# Fitting a minibinder into the cleft of dihydrofolate reductase

A cleft lined with hydrophobic side chains and interrupted by charges poses a double problem: a binder must displace water from the greasy surfaces while giving any buried polar group a new partner. Here the cleft belonged to dihydrofolate reductase from an unclassified member of the Parcubacteria group, and the binder was a 71-residue helical miniprotein. All structures and outcomes below were computed, not measured.

Target sequence: MKLIIIAAASDNNVIGKQGTIPWHIPGDMKRLREMTMGSPIIMGRITFESILKAVGGPLSGRRNIVVTRDKTFRYEGKSTIGSSETDVVVVYSLDEAIVACDNAAKAFIFGGGDIYRQSMDRADMIELTRVHQTIEGGDAFFPEIKSEQWKEVHNEPHDGYTYLTYERCK

Starting binder: QYYSAGRLALFVVPDQNPGIPEEQLGKAWKQFLEETKKNPKKYGLDTGKPVSPDDFKKLVDLLKELVAKNA

Co-folded model of the target and the binder:
Amino acid sequence: MKLIIIAAASDNNVIGKQGTIPWHIPGDMKRLREMTMGSPIIMGRITFESILKAVGGPLSGRRNIVVTRDKTFRYEGKSTIGSSETDVVVVYSLDEAIVACDNAAKAFIFGGGDIYRQSMDRADMIELTRVHQTIEGGDAFFPEIKSEQWKEVHNEPHDGYTYLTYERCK
Amino acid sequence: QYYSAGRLALFVVPDQNPGIPEEQLGKAWKQFLEETKKNPKKYGLDTGKPVSPDDFKKLVDLLKELVAKNA
């Protein structure tokens, strides 16, 4: 199984800043859907709850793997929305999340910051959108991508951003 | 949580409707940025705290409305 981190980060590695307008590229998220459809997605509980509130259910066509330290958290809503490939699995660690991917060929990590940090030692690939801005006052950061551990295998430049793919060095 | 709420809204809306033309989404996104800059309190963007699921729904509904306006 290929475990793939998906992130967007500024030139100074900012992935989040509360109370600010996002810098993200509109087409990036459509690309992200196309990459993840049919594969498990690992996310934090707050991200999942935000999706539920806004959408009324889990992300369709994908196993939604929800990581939380709260052992009382339960999801008892609909597990299938128009597809047998849509479900929700609640787990209590990144190790359990990886096990919950079963026999999938690929699985994707949406983050946030704590999950990204834990995933750097476990992931096989990073799909990074580098946004060519420097963001002051960021409160969440993408971990350092060390060239000793990660090889850039794809570089697709655009006006103001670049799509980068990294593979773990063997 | 540490997601940018705008990033998640920009993912969720086209994820639910993959047929949105990129140009239409781009126009809606610019208008979204303008609205949230003018009225940050309306969307929970001025608290110094993570955007709640309730406030996140307001952001998603705003972006959906703006996409429809640019149809």
């Amino acid at each position: 199984m290929k475990l793939i981190i998906i992130a967007a980060a500024s030139d100074n590695n900012v992935i989040g800043k509360q109370g600010t307008i996002p810098w993200h590229i509109p087409g990036d998220m459509k690309r992200l859907r196309e990459m993840t459809m049919g594969s498990p997605i690992i996310m934090g509980r707050i991200t999942f709850e935000s999706i539920l509130k806004a959408v009324g259910g889990p992300l369709s066509g994908r196993r939604n793997i929800v990581v939380t330290r709260d052992k009382t958290f339960r999801y008892e809503g609909k597990s299938t929305i128009g597809s047998s490939e849509t479900d929700v699995v609640v787990v209590y660690s990144l190790d359990e999340a990886i096990v919950a991917c079963d026999n999938a060929a690929k699985a994707f990590i949406f983050g946030g910051g704590d999950i990204y940090r834990q995933s750097m030692d476990r992931a096989d690939m990073i799909e990074l959108t580098r946004v060519h801005q420097t963001i002051e006052g960021g409160d969440a950061f993408f971990p350092e991508i060390k060239s000793e551990q990660w090889k850039e295998v794809h570089n697709e430049p655009h006006d103001g951003y670049t799509y980068l793919t990294y593979e773990r060095c063997k | 949580q540490y997601y940018s709420a705008g990033r998640l809204a920009l993912f969720v809306v086209p994820d639910q409707n993959p047929g949105i033309p990129e140009e239409q989404l781009g126009k809606a996104w610019k208008q979204f940025l303008e609205e949230t800059k003018k009225n940050p309190k309306k969307y929970g963007l001025d608290t110094g705290k993570p955007v709640s699921p309730d406030d996140f729904k307001k952001l998603v509904d705003l972006l959906k409305e703006l996409v429809a306006k640019n149809a």

Each round mutated the template, meaning the best design so far. Target residues are always marked as such; all others are the binder's.

## Round 1: F56I

F56, in helix 3, lay against target S50 and A54. The change was F56I, and the predicted hold on the target was looser. The variant could not be placed reliably, so the template stayed. Perhaps branched isoleucine could not cover this helical surface as a flat ring did.

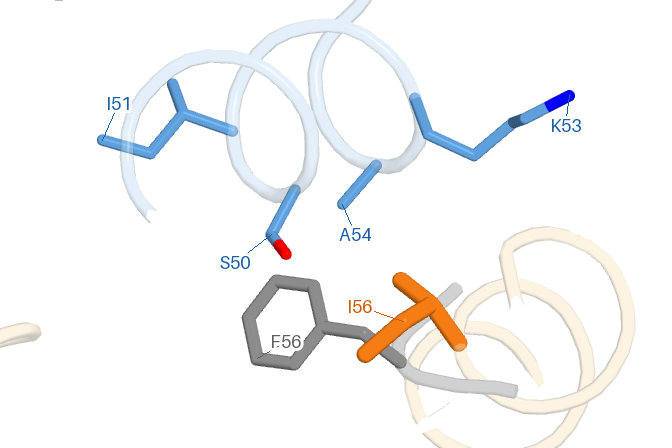
F56I overlaid on the template's pose near target S50, I51, K53 and A54, with the old side chain gray, the new one orange and target residues blue. Throughout, dashed lines are the polar contacts of just the one model drawn; the description keeps to bonds found in a majority of the models.

## Round 2: Y2F, L10F, P53I

Y2 grazed target I15, G113 and A140, L10 grazed target H24, I25 and M29, and P53 rested on target E49 and K53. Honestly, the mutant looked like a step backward in the prediction. Without a dependable structure, no single mutation could be blamed.

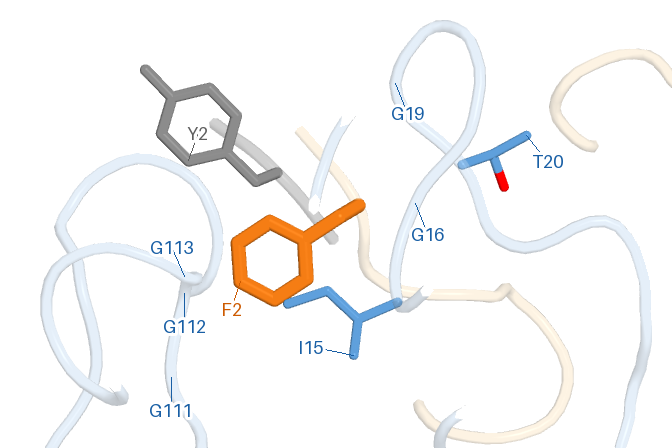
Y2F near target I15, G16, G19 and G113.

## Round 3: G6D, Q16R, E22Y

G6 had no steady partner, Q16 touched target V55, and E22 brushed target G27. Against the target, this variant was predicted to perform worse than the template. Its placement was uncertain, leaving the cause unresolved.

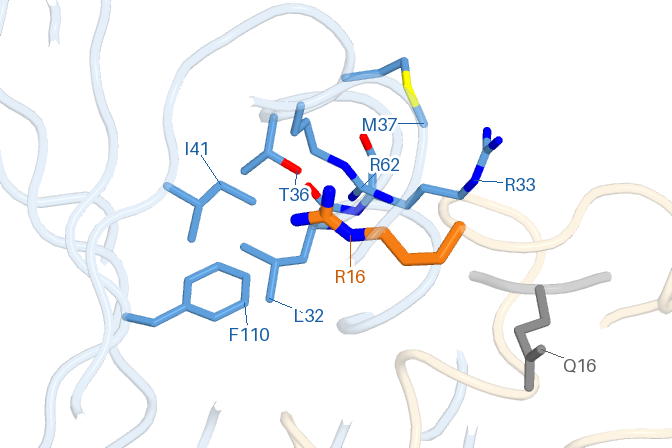
Q16R overlaid on the template's pose, with target L32, R33, T36 and R62.

## Round 4: S4A

S4, in the loop before helix 1, made only glancing contact with target I15. Seemingly, the S4A variant's computed affinity was higher than the template's, and it became the new template.

A4 nestled against target W23. Elsewhere, Y2 gained contact with target G16, L33 reached target W23, and P18 formed a backbone hydrogen bond to target K30. Removing the hydroxyl probably suited the aromatic neighbor and let the loop settle.

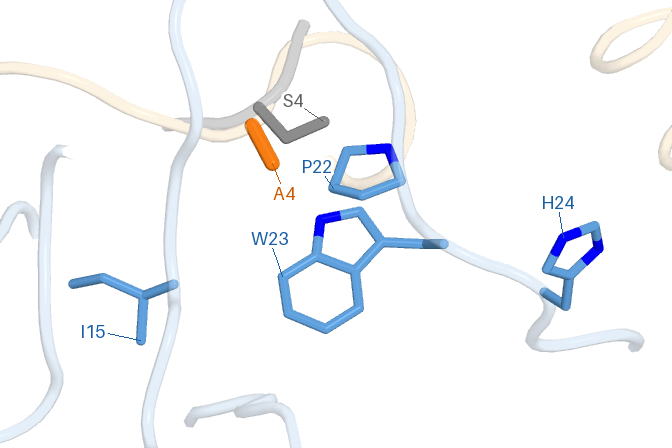
S4A beside target I15, P22, W23 and H24.

## Round 5: A4G, L8T, K57R

A4 touched target W23, L8 sat among target T47, I51 and F110, and K57 lay along target K53 and A54. So, variant versus template: the variant was predicted to bind far more weakly. No trustworthy pose emerged. Glycine and threonine both offer less nonpolar surface, a plausible cost, though K57R may have contributed.

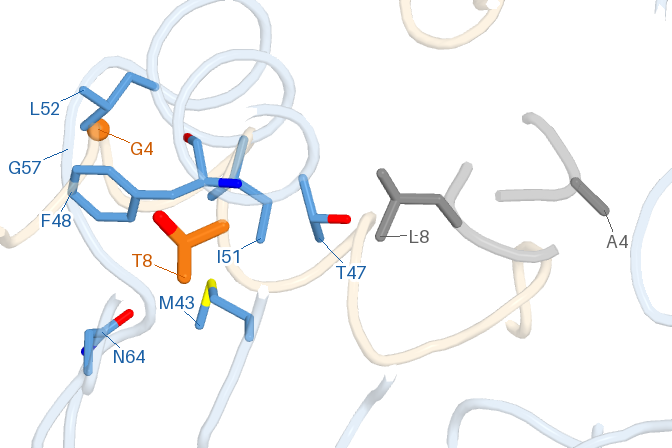
L8T and A4G overlaid on the template's pose, with target M43, T47, F48 and I51.

## Round 6: Y2I, P50Y, K64E

Y2 contacted target G16 and Q18 and hydrogen-bonded to the backbone of target K17. P50 skimmed target Q18, and K64 skimmed target A54. The mutant was expected to bind much less avidly than the template, and its position was unresolved. Isoleucine cannot make tyrosine's side-chain hydrogen bond, but that loss was not tested alone.

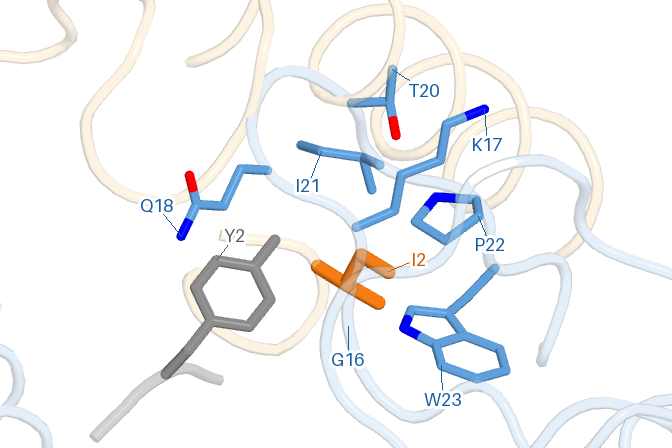
Y2I overlaid on the template's pose near target G16, K17 and Q18.

## Round 7: P18D, F56L, L59Y

P18 touched target R33 and made a backbone hydrogen bond to target K30. F56 covered target S50 and A54, while the binder's L59 met target I21. With all three changed, the modelled hold was far looser. No reliable arrangement was found; losing the F56 ring may again have mattered.

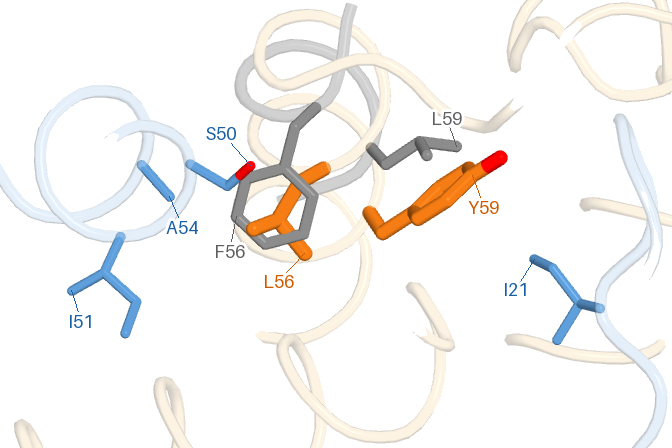
F56L and L59Y with target I21, S50, I51 and A54.

## Round 8: Y3F, R7Y, L8F

Y3 hydrogen-bonded to target T47 and touched target G112, R7 reached target A8, and L8 contacted target T47, I51 and F110. Frankly, the mutant's predicted binding looked like a setback.

F3 now lay against target I15 without the hydrogen bond, Y7 added target L32, and F8 lost target I51. V12 gained target V55, but Y2 left target G16 and the binder's L59 left target I21. The new packing apparently did not repay these losses.

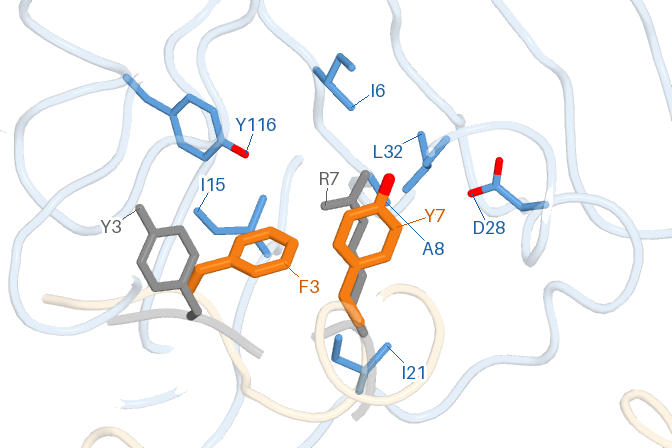
Y3F and R7Y among target A8, I15, D28 and L32.

## Round 9: G6W, L45M, L59M

G6 scarcely reached target I21, which the binder's L45 and L59 both contacted; L45 also met target G19. In the prediction, the variant performed worse against the target than the template did.

W6 spread over target I21, W23 and I25, M45 moved to target T20, and M59 had no lasting partner. V12 gained target V55, but F32 and L33 lost target I21, and Y2 lost target G16. The tryptophan may simply have displaced existing packing.

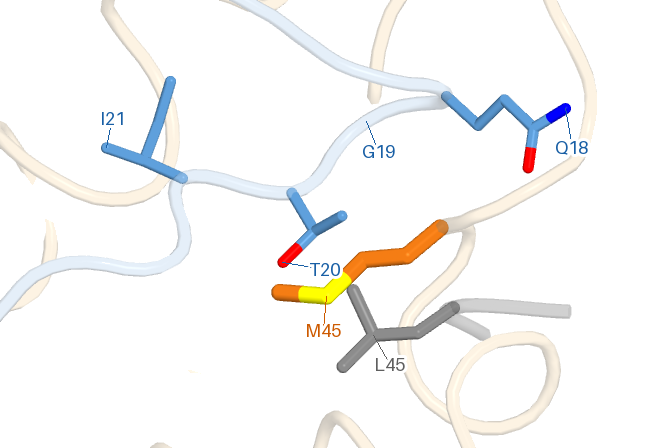
L45M beside target Q18, G19, T20 and I21.

## Round 10: Y3D, R7Y, K57L

Y3 engaged target T47 and G112, R7 met target A8, and K57 leaned on target K53 and A54. The variant's computed affinity seemed far lower than the template's, and no convincing complex resulted. All three mutations made the binder more negative, possibly unwelcome near target D28 and D139.

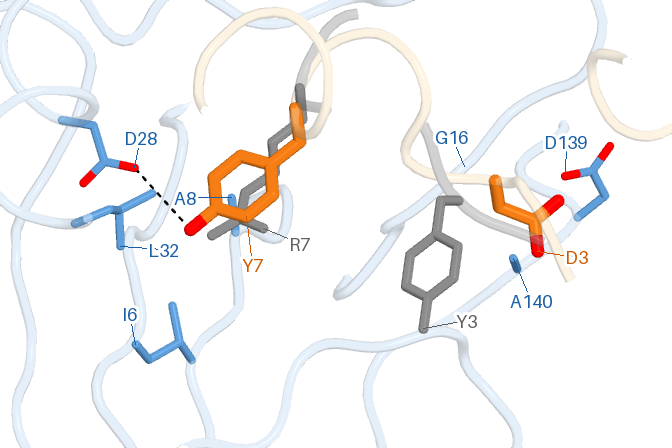
R7Y and Y3D with target A8, D28, L32 and D139.

## Round 11: S52T

S52, just before helix 3, had no persistent target contact. So, S52T versus the template: predicted binding was weaker.

T52 only brushed target S50, while Y2 lost target G16, L8 lost target F110, and L33 lost target W23. These scattered losses suggested that the added methyl group altered how the whole binder sat.

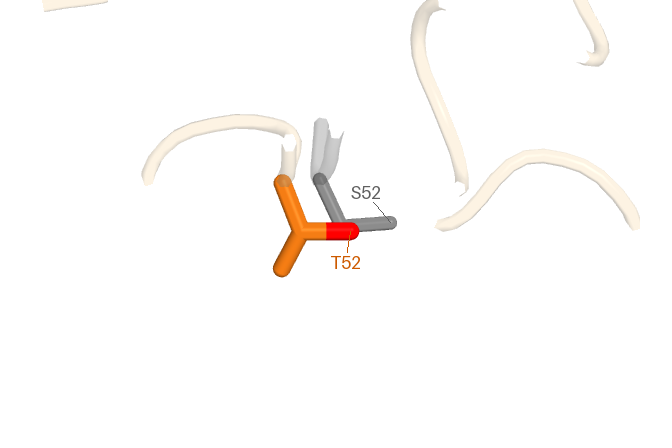
S52T, with no target residue close enough to be drawn.

## Round 12: F11L

F11, in helix 1, occupied a hydrophobic patch formed by target L32, L59 and F110. The F11L mutant was expected to bind far less avidly than the template, and it found no dependable seat. Because leucine is also hydrophobic, this lone mutation suggested that the ring's size and shape mattered.

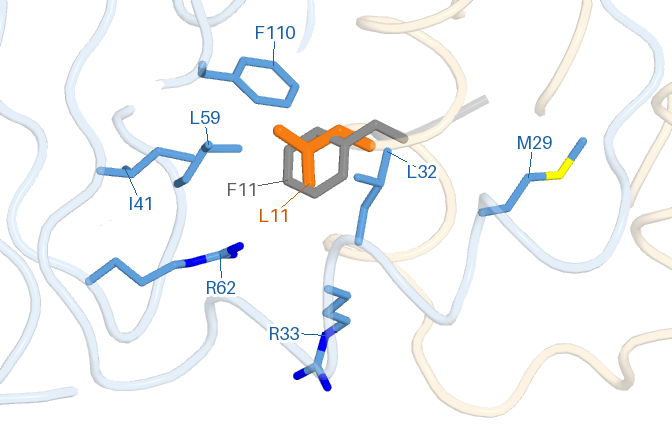
F11L among target M29, L32, L59 and F110.

## Round 13: G6M, R7E, L33Q

G6 grazed target I21, R7 touched target A8, and L33 contacted target I21, W23 and H24. The effect of these changes on the predicted hold was a severe loosening. The pose was uncertain, but glutamate near target D28 and polar glutamine on a largely nonpolar patch were both plausible liabilities.

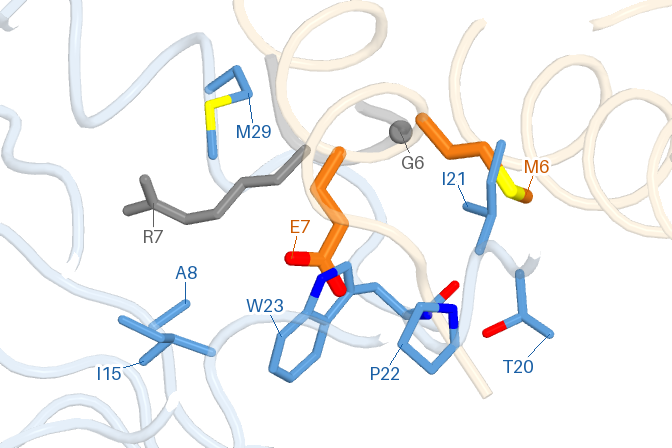
R7E and G6M overlaid on the template's pose near target A8, I21, W23 and M29.

## Round 14: D15E, T36I, L45M

D15 formed salt bridges with target R33 and R62, plus a backbone hydrogen bond to the former. T36 touched target I21, and L45 touched target G19 and I21. Honestly, the modelled mutant looked like a large step backward. Its contacts could not be established. Glutamate keeps the charge but reaches farther, which might have spoiled the pairing, although D15E was never isolated.

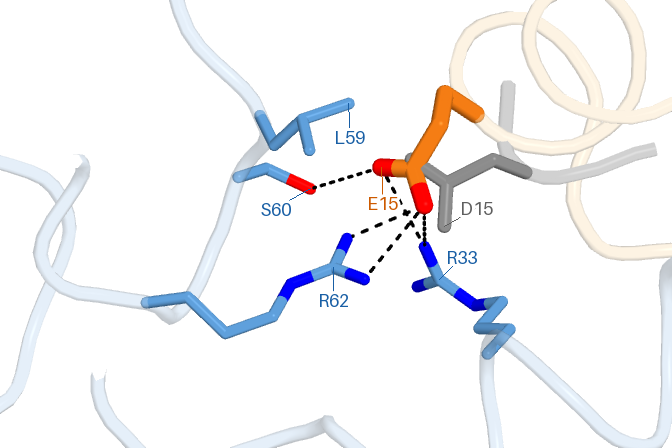
D15E beside target R33, L59, S60 and R62.

## Round 15: Y2N, P14F, D55N

Y2 engaged target G16, K17 and Q18, P14 in helix 1 touched target K30, and D55 had no steady partner. Against the target, the variant was predicted to perform far better than the template, and all three mutations were carried forward.

F14 spanned target M29, K30 and R33, whereas N2 and N55 made no consistent contact. The binder shifted: R7 gained target I21, E22 gained target P26, and L33 gained target P22. Meanwhile, P18 lost its hydrogen bond, and F32 and L33 left target I21.

A ring lying across methionine and the hydrocarbon stems of lysine and arginine offered an attractive explanation, as did removing a proline from a helix. Still, the credit belonged to the set.

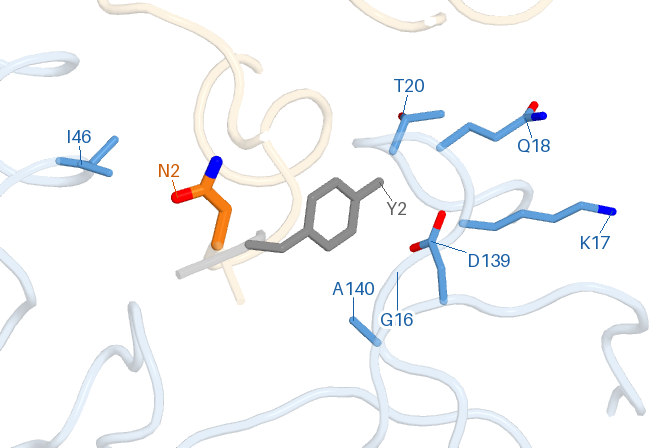
Y2N near target G16, K17, Q18 and D139.

## Round 16: A5Q, W29Q, F56Y

A5 shared a backbone-to-backbone hydrogen bond with target G19. W29 touched target I21 and H24 and hydrogen-bonded to the backbone of target W23, while F56 covered target S50 and A54. The mutant was expected to bind much less avidly than the template.

Q5 lost its hydrogen bond, merely skimming target G19 and S50. Q29 kept its bond but lost target I21. Y56 retained the old contacts, although P53 left target S50. A poorer grip on the target's loop was a likely, unproven cause.

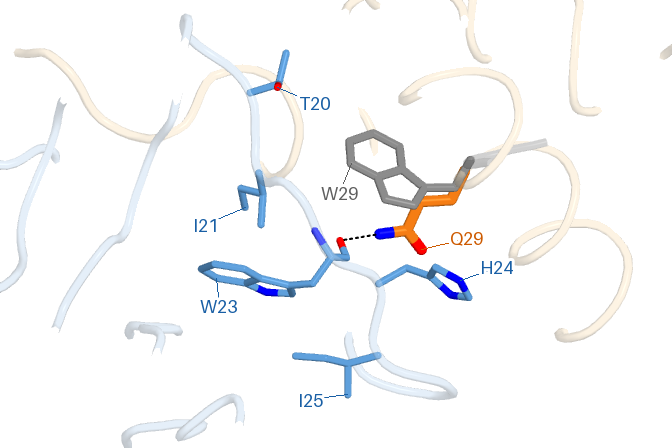
W29Q beside target I21, W23 and H24.

## What the predictions favor

The best design came from round 15. It carried Y2N, S4A, P14F and D55N, had a confidently modelled interface, and was predicted to bind far better than the start.

Final binder: QNYAAGRLALFVVFDQNPGIPEEQLGKAWKQFLEETKKNPKKYGLDTGKPVSPDNFKKLVDLLKELVAKNA

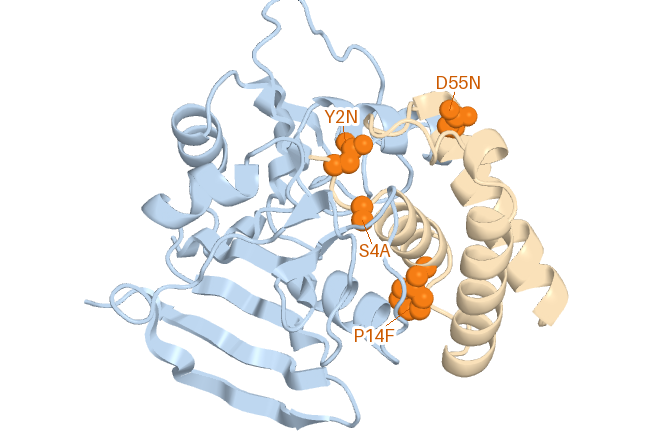
The final complex, with the target pale blue, the binder pale orange and side chains that differ from the start as orange spheres.

The predictions favor an interface centered on helix 1: phenylalanine at 11 against target L32, L59 and F110, leucine at 8 against target T47 and I51, and probably a ring at 14 over target M29, K30 and R33. Complementary charges flank this core, with R7 pairing with target D28, and D15 with target R33 and R62.

Around it, they favor alanine over serine at 4, glycine at 6 with its backbone bonded to target G19, tryptophan at 29 against target I21 and H24, and phenylalanine at 56 over target S50 and A54. Only positions 4, 11, 52 and 56 were tested singly, so the other preferences are more tentative.

They argue against swapping the rings at 11 and 56 for aliphatic side chains and, less certainly, against enlarging 6, removing the positive charge at 7 or lengthening the acid at 15. Even threonine for serine at 52, which had no steady target contact, was disfavored.